Engineer: This site on an AprI/Inh family metalloprotease inhibitor from Microvirga mixes greasy side chains with charges of both signs, across strands and loops. How does a 94-residue minibinder cover the former while satisfying the latter?

The target is: MISKDDPGPPAPSAGPAHESPPGVFTAPKRASSFAGSWRATDSKGVSCTIHLSSVSSLDLYKASISKCASESLRNVNTWSFSPDRIVLFSRGSEIAQLSGTEASLRGTLGTSGLALTMTR

The starting binder is: SKKKELEKIVEEFKEKMKEFLKKWLKENKDKLSKEEKKEIEDDFEFFFDVMLYYAKRSGAIEKMIESLKKFRKENPFMPPELVKEFLKKLEKAQ

Computed backbone of the complex, before any changes:
């Protein structure tokens, strides 16, 4: 019973997006909300820049890596989105899983178990 | 196992197609900017990453076939006979 009970038809250019009165639920997160450049850092302080693209095929999205000191992350080239997590892949194999917000993601590298953060 | 065999089939097909892509890019170098060449190479790698993703997962062969048919339409470097042979291998692995 949400958002459609808002007063009047919304003008897309009016007001802040996703503003809710009391009792209205928020829109679910989308893959596009996580797209863009991120700084990924593991618990050893090794870091990379990861670009998460909105370019997709079926269930996967393109990703690319730059300025990367991590051998584990260097080969990340795709990612996937679900409501509770982002997964990073290299050639179809899982490299990391992360969850969090559109500005801060936390998770682990699949091979080492090291903590991994992504921020922007 | 069927998943390991399917991964080998995909990897072997990728290596064959990579050689045809290299030849096609060389033959078309006067028509392509450096940026266009990189985009084509990136799309090739992305297509096969998607194929490998599904090859490692159960019940995904129909998605692999759909993705291949779309990719082939957009990428004329792929010899039709080799694509047909690969499609038969995917269908038999279902």
């Amino acid at each position: 019973m949400i958002s459609k009970d808002d007063p009047g038809p919304p003008a897309p250019s009016a007001g802040p997006a996703h503003e809710s009165p009391p009792g209205v639920f928020t829109a679910p997160k989308r893959a596009s909300s996580f797209a863009g450049s991120w700084r990924a850092t593991d618990s050893k302080g090794v870091s990379c820049t990861i670009h998460l693209s909105s370019v997709s095929s079926l269930d996967l999205y393109k990703a690319s890596i730059s300025k990367c000191a991590s051998e584990s992350l260097r080969n990340v080239n795709t990612w996937s989105f679900s409501p509770d997590r982002i997964v990073l892949f290299s050639r179809g194999s899982e490299i990391a899983q992360l969850s969090g917000t559109e500005a801060s993601l936390r998770g682990t590298l699949g091979t080492s178990g090291l903590a991994l953060t992504m921020t922007r | 196992s069927k998943k390991k065999e399917l991964e080998k089939i995909v990897e072997e097909f990728k290596e064959k197609m990579k050689e045809f892509l290299k030849k096609w890019l060389k033959e078309n170098k006067d028509k392509l900017s450096k940026e266009e060449k990189k985009e084509i190479e990136d799309d090739f790698e992305f297509f096969f990453d998607v194929m490998l993703y599904y090859a490692k997962r159960s019940g995904a062969i129909e998605k692999m076939i759909e993705s291949l048919k779309k990719f082939r339409k957009e990428n004329p470097f792929m010899p039709p006979e080799l694509v047909k042979e690969f499609l038969k291998k995917l269908e038999k692995a279902q």

Analyst: It starts by laying helix 2 across the site. All structures and binding effects here are computed, not measured. Each trial alters the parent sequence, the best design so far, and residues are the binder's unless I call them the target's.

Engineer: The first trial is L52N+S67G. L52 in helix 2 rests on target R91, and S67 in helix 3 grazes target S57 and L58. Does this compromise predicted binding?

Analyst: Yes, it does. N52 only brushes target R91 and G92, while G67 grazes target L58 and E66 settles against it. Polar asparagine may cover the arginine's hydrocarbon stem poorly, though either change could be responsible.

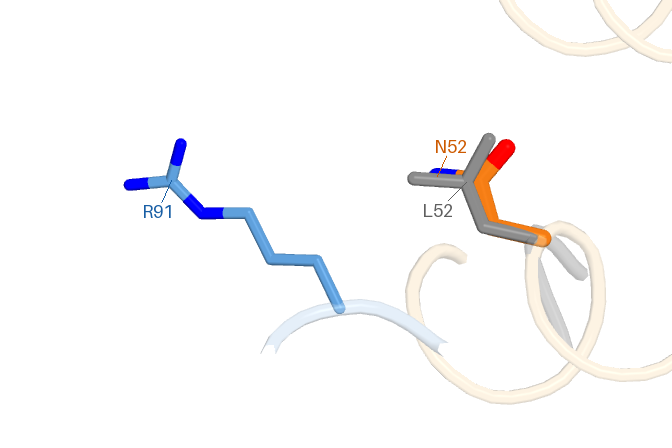
L52N beside target R91, with the old side chain gray, the new one orange and the target blue. Each close-up shows one of several predicted models, with close polar atoms joined by dashes; a bond that most other predictions lack is treated as absent in the text.

Engineer: K14 in helix 1 sits near the like charge of target R91. Does K14E leave binding unchanged?

Analyst: No, predicted binding falls sharply, and no reliable pose emerges. Removing a repulsion would normally help, so the contacts don't explain this.

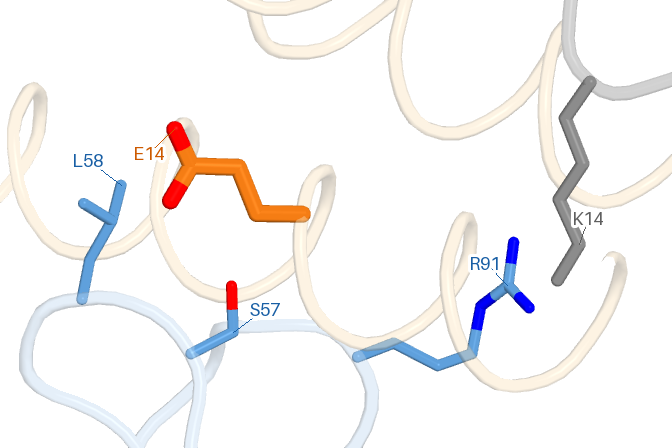
K14E overlaid on the parent's pose, with target S57, L58 and R91.

Engineer: K70 in helix 3 has no lasting target contact. Is binding impaired by K70Q?

Analyst: No, it's predicted to be preserved. Q70 also stays clear, although E66 gains contact with target L58. The parent stands.

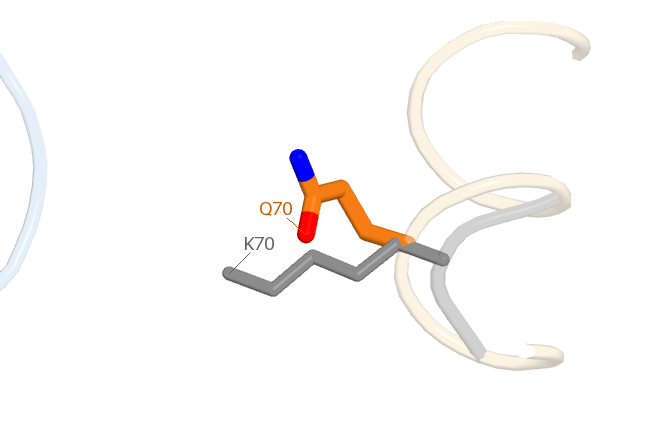
K70Q, with no target residue close enough to show.

Engineer: Next is V50A+Y53F+R57Y. V50 and Y53 touch target L60, Y53 also meets target F89 and G92, and loop residue R57 hydrogen-bonds to that glycine's backbone. Do these compromise binding?

Analyst: Yes, severely, in the prediction. No dependable pose remains. Less hydrophobic bulk, a missing hydroxyl or the loss of arginine's hydrogen bond could each contribute.

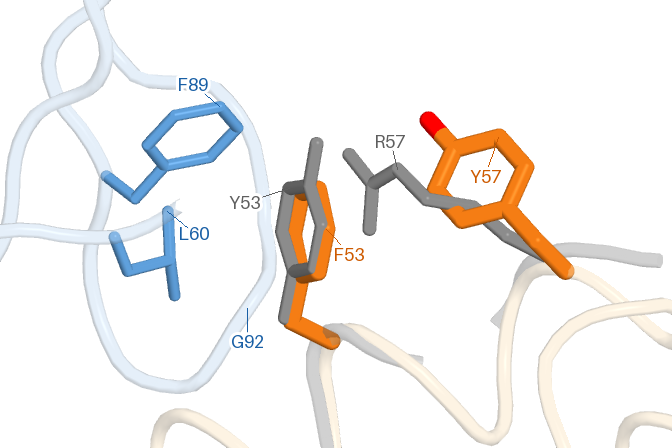
Y53F and R57Y overlaid on the parent's pose, with target L60, F89 and G92.

Engineer: In E45L+F46K+K63H, E45 has no stable contact, F46 lies against target S56, S57, L60, Y61, K62 and T78, and K63 pairs with target D59. Is binding unchanged?

Analyst: No, modelled binding drops steeply, and the pose becomes uncertain. Trading a broadly packed ring for a positive charge beside target K62 is a plausible cause, but so is losing the salt bridge.

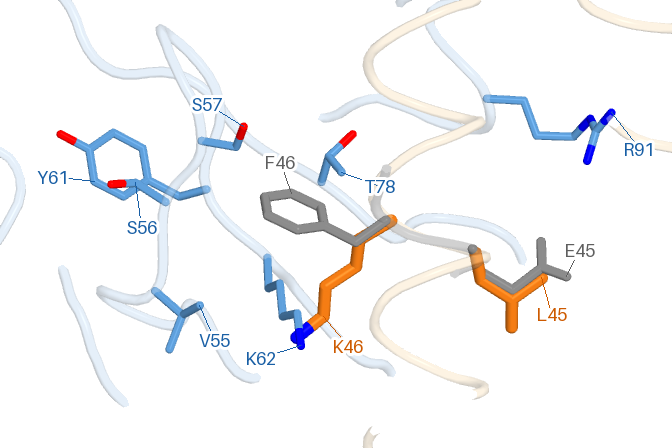
F46K and E45L overlaid on the parent's pose, with target residues including Y61, K62 and T78.

Engineer: E12 in helix 1 and A93 in helix 4 don't engage the target. Is binding impaired by E12N+A93V?

Analyst: No, it's expected to hold. Neither replacement engages it either, and the parent stays.

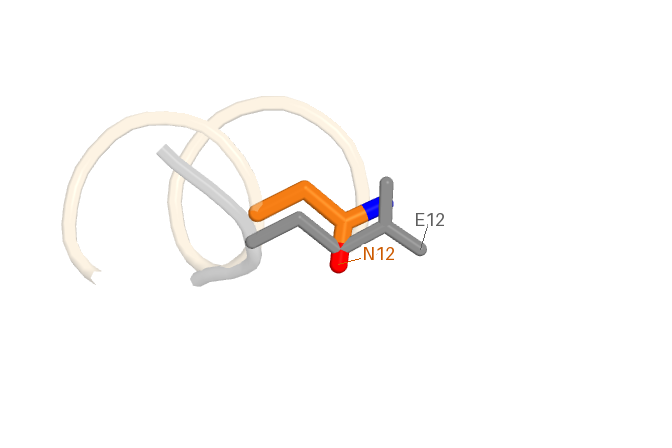
E12N, with no target residue in range.

Engineer: Take D49Y+Y53Q+Y54F. D49 hydrogen-bonds to target N77 and touches T78, Y53 covers target L60, F89 and G92, and Y54 meets target L58 and hydrogen-bonds to D59. Does this compromise binding?

Analyst: Yes, the predicted loss is large, with no trustworthy pose. Removing a carboxylate, a ring and a hydroxyl together probably undermines both polar pairing and packing.

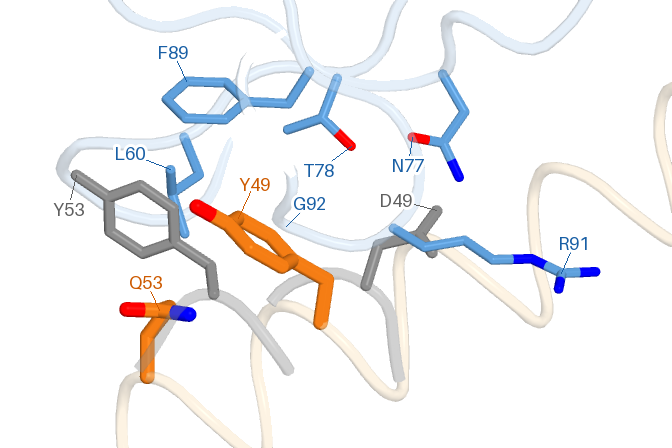
D49Y and Y53Q among target L60, N77, T78, F89, R91 and G92.

Engineer: D43 forms a salt bridge with target K62, V50 touches target L60, and K56 meets target G92 and S93. Does D43N+V50P+K56Q leave binding unchanged?

Analyst: No, computed binding goes far down. N43 loses contact, P50 meets target S57, L58 and L60, and Q56 hydrogen-bonds to target R91's backbone. F46 leaves target L60, and Y54 loses a hydrogen bond to target D59. Proline may distort helix 2, though it isn't tested alone.

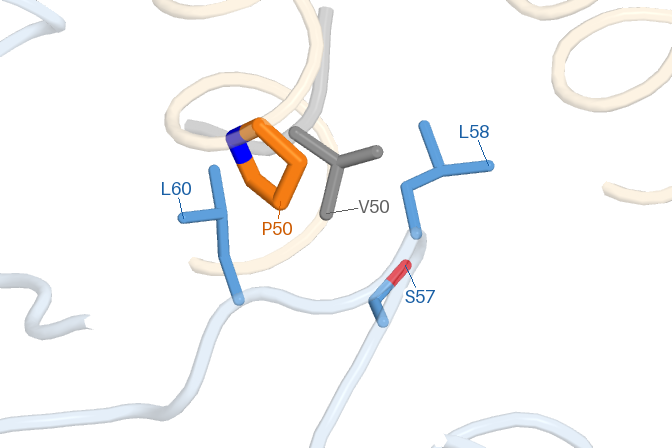
V50P near target S57, L58 and L60, with the old binder overlaid on the new pose.

Engineer: Again starting from D43 paired with target K62, and S67 skimming target S57 and L58, is binding impaired by D43N+S67G?

Analyst: Not at all; it's predicted to be enhanced, making this the parent sequence. N43 hydrogen-bonds to target K62, G67 skims target L58, and E66 packs against that leucine. A neutral amide evidently can serve the lysine, but neither change earns the credit alone.

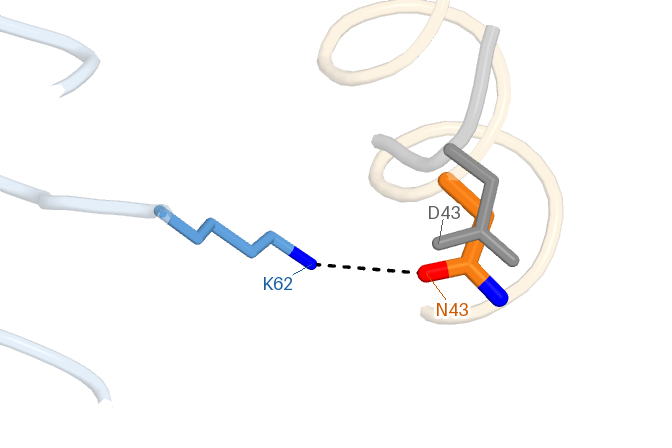
D43N beside target K62.

Engineer: In this parent, E11 forms a salt bridge with target R91, L52 leans on the same arginine, and Y53 covers target L60, F89 and G92. Does E11D+L52I+Y53R compromise binding?

Analyst: Yes, heavily, by the prediction. The shorter D11 loses its bridge, while I52 and R53 keep their neighbours. R57's hydrogen bond and K63's salt bridge also vanish. Arginine may be a poor cover for the hydrophobic patch, among other possible causes.

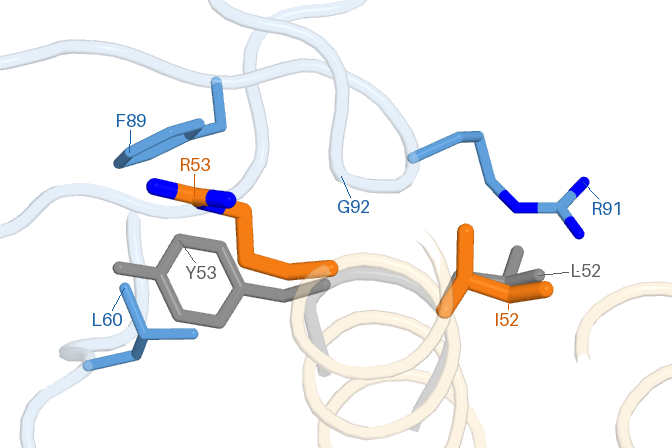
Y53R and L52I with target L60, F89, R91 and G92.

Engineer: K70 still has no regular partner. Does K70Q leave this parent's binding unchanged?

Analyst: Yes, essentially unchanged in the model. Q70 finds no partner, though Y54 gains a hydrogen bond to target D59's backbone. The change isn't kept.

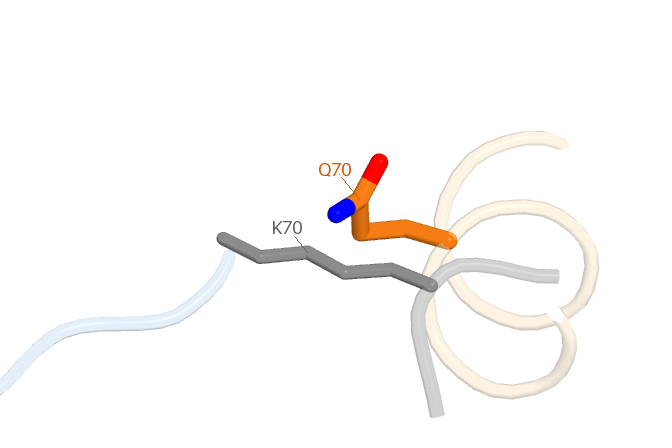
K70Q, with no target residue nearby.

Engineer: L52 rests on target R91. Is binding impaired by L52F?

Analyst: No, predicted binding improves, and this becomes the parent. F52 still lies on target R91, K56 joins it there, K14 no longer sits close to it, and D42 pairs with target K62. A flat aromatic ring probably suits arginine, offering broad packing and perhaps a cation–π interaction.

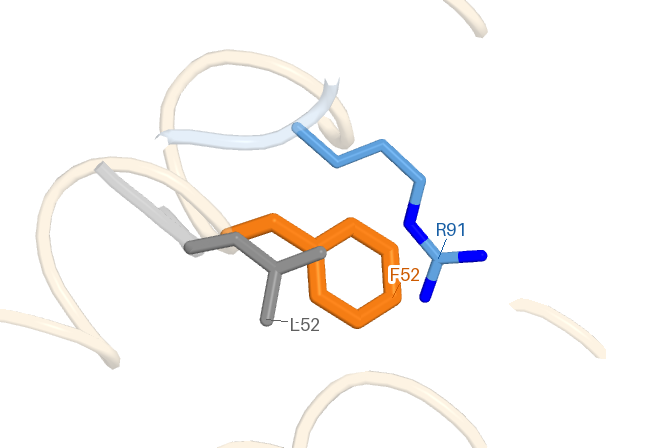
L52F against target R91.

Engineer: F44, E45 and K70 all lack persistent target contacts. Does F44V+E45Y+K70Q compromise binding?

Analyst: Yes, it's predicted to be much weaker. None of the replacements makes steady contact. V50 loses its touch on target L58, and Y54 trades a hydrogen bond with that residue's backbone for one with target D59. Those shifts hardly explain the drop; F44V or E45Y may disturb the binder's own fold.

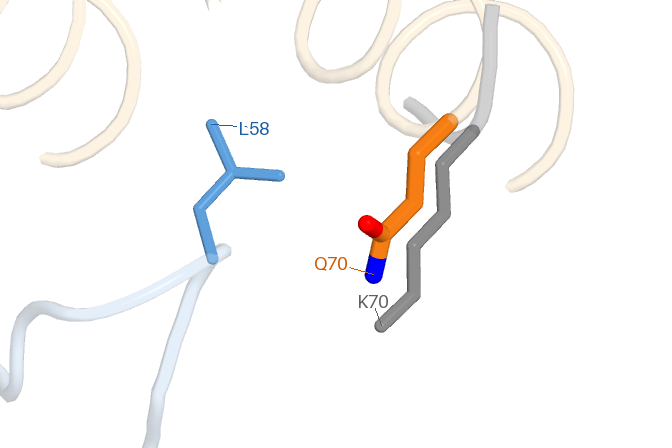
K70Q near target L58.

Engineer: V50 now nestles against target L58 and L60. Does V50Y leave binding unchanged?

Analyst: No, computed binding plunges. Y50 meets target S57 and L58 but misses L60. D42's salt bridge goes, and K14 again approaches target R91. The ring seems too large for the space valine fills.

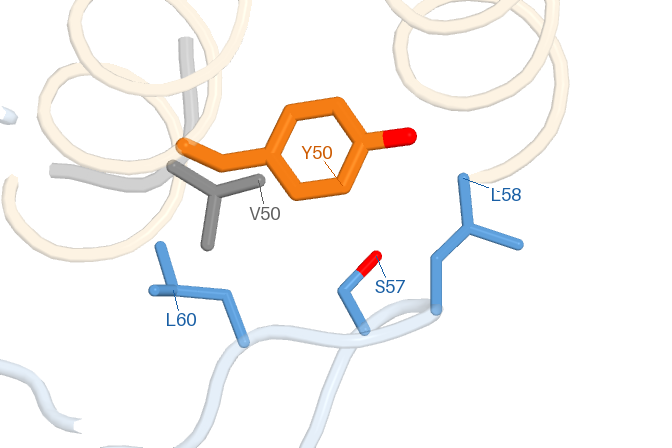
V50Y with target S57, L58 and L60.

Engineer: Besides V50 on those leucines, R57 bonds to target G92's backbone and G67 grazes target L58. Is binding impaired by V50Y+R57F+G67Y?

Analyst: Yes, badly impaired in the prediction, with no credible pose. V50Y alone could account for a large loss, so the other two are hard to judge.

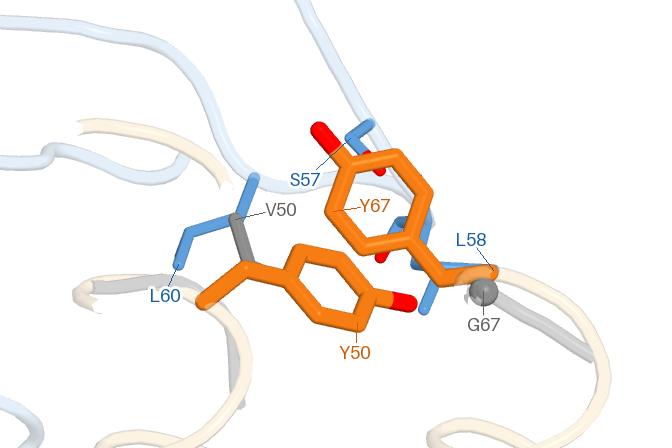
V50Y and G67Y overlaid on the parent's pose, with target S57, L58 and L60.

Engineer: In the current parent, K14, K70 and helix 3's E74 hold no steady target contacts. Does K14E+K70Q+E74R compromise binding?

Analyst: No, it's a predicted improvement and the new parent. E14 and D49 form salt bridges with target R91, while E11 and D42 lose theirs. K56 hydrogen-bonds to target R91's backbone, Q70 brushes target L58, and R74 stays clear. The new charge pairing may help, but K14E alone fared very poorly earlier, so any benefit seems to depend on the surrounding sequence.

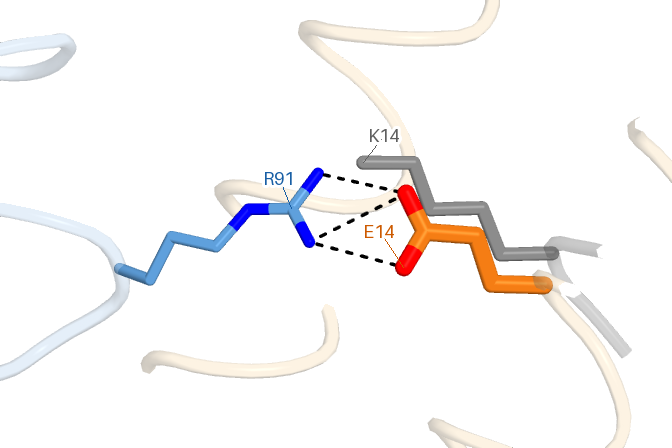
K14E beside target R91.

Engineer: E66 in helix 3 lies against target L58. Does E66A leave binding unchanged?

Analyst: Yes, about unchanged as modelled. A66 loses the contact, suggesting it contributes little. The parent stays.

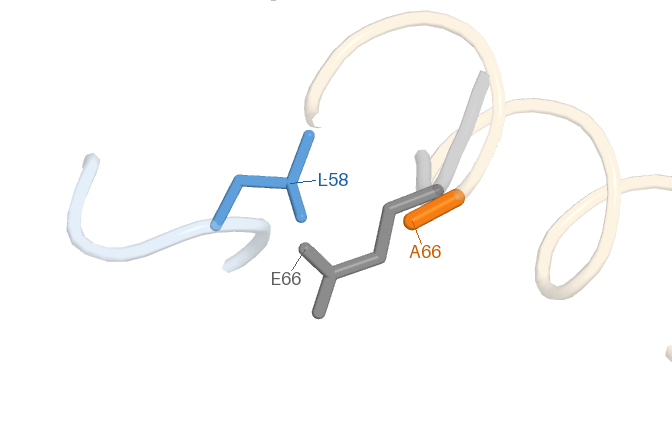
E66A near target L58.

Engineer: Which design comes out best overall?

Analyst: The one carrying K14E+D43N+L52F+S67G+K70Q+E74R, with a confidently modelled interface and far better predicted binding than the start.

Its sequence is: SKKKELEKIVEEFEEKMKEFLKKWLKENKDKLSKEEKKEIEDNFEFFFDVMFYYAKRSGAIEKMIEGLKQFRKRNPFMPPELVKEFLKKLEKAQ

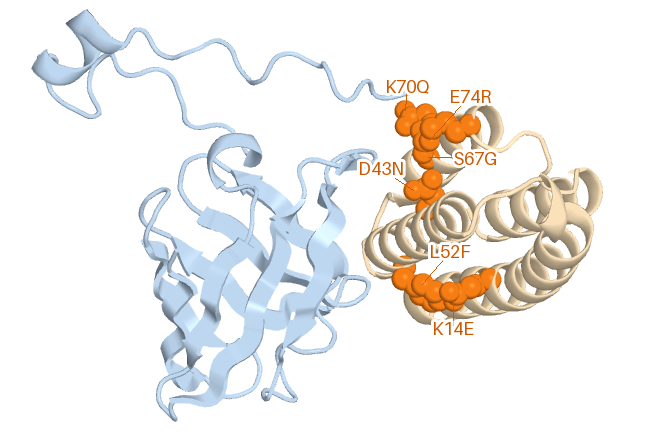
The final complex, with the target pale blue, the binder pale orange and changed side chains as orange spheres.

Engineer: So what does this target want from a binder?

Analyst: The predictions favor a helix 2 with aromatic F46 across the strands, compact V50 on target L60, F52 on target R91, Y53 over target L60 and F89, and Y54 at target L58 and D59. Around these, acidic E14 and D49 pair with target R91, K63 pairs with target D59, and K56 and R57 hydrogen-bond to the backbone of target R91 and G92. Single changes most directly support phenylalanine over leucine at 52 and valine over tyrosine at 50. More tentatively, since these came in combinations, the predictions argue against proline at 50, asparagine at 52, and charged or polar replacements for the rings at 46 and 53.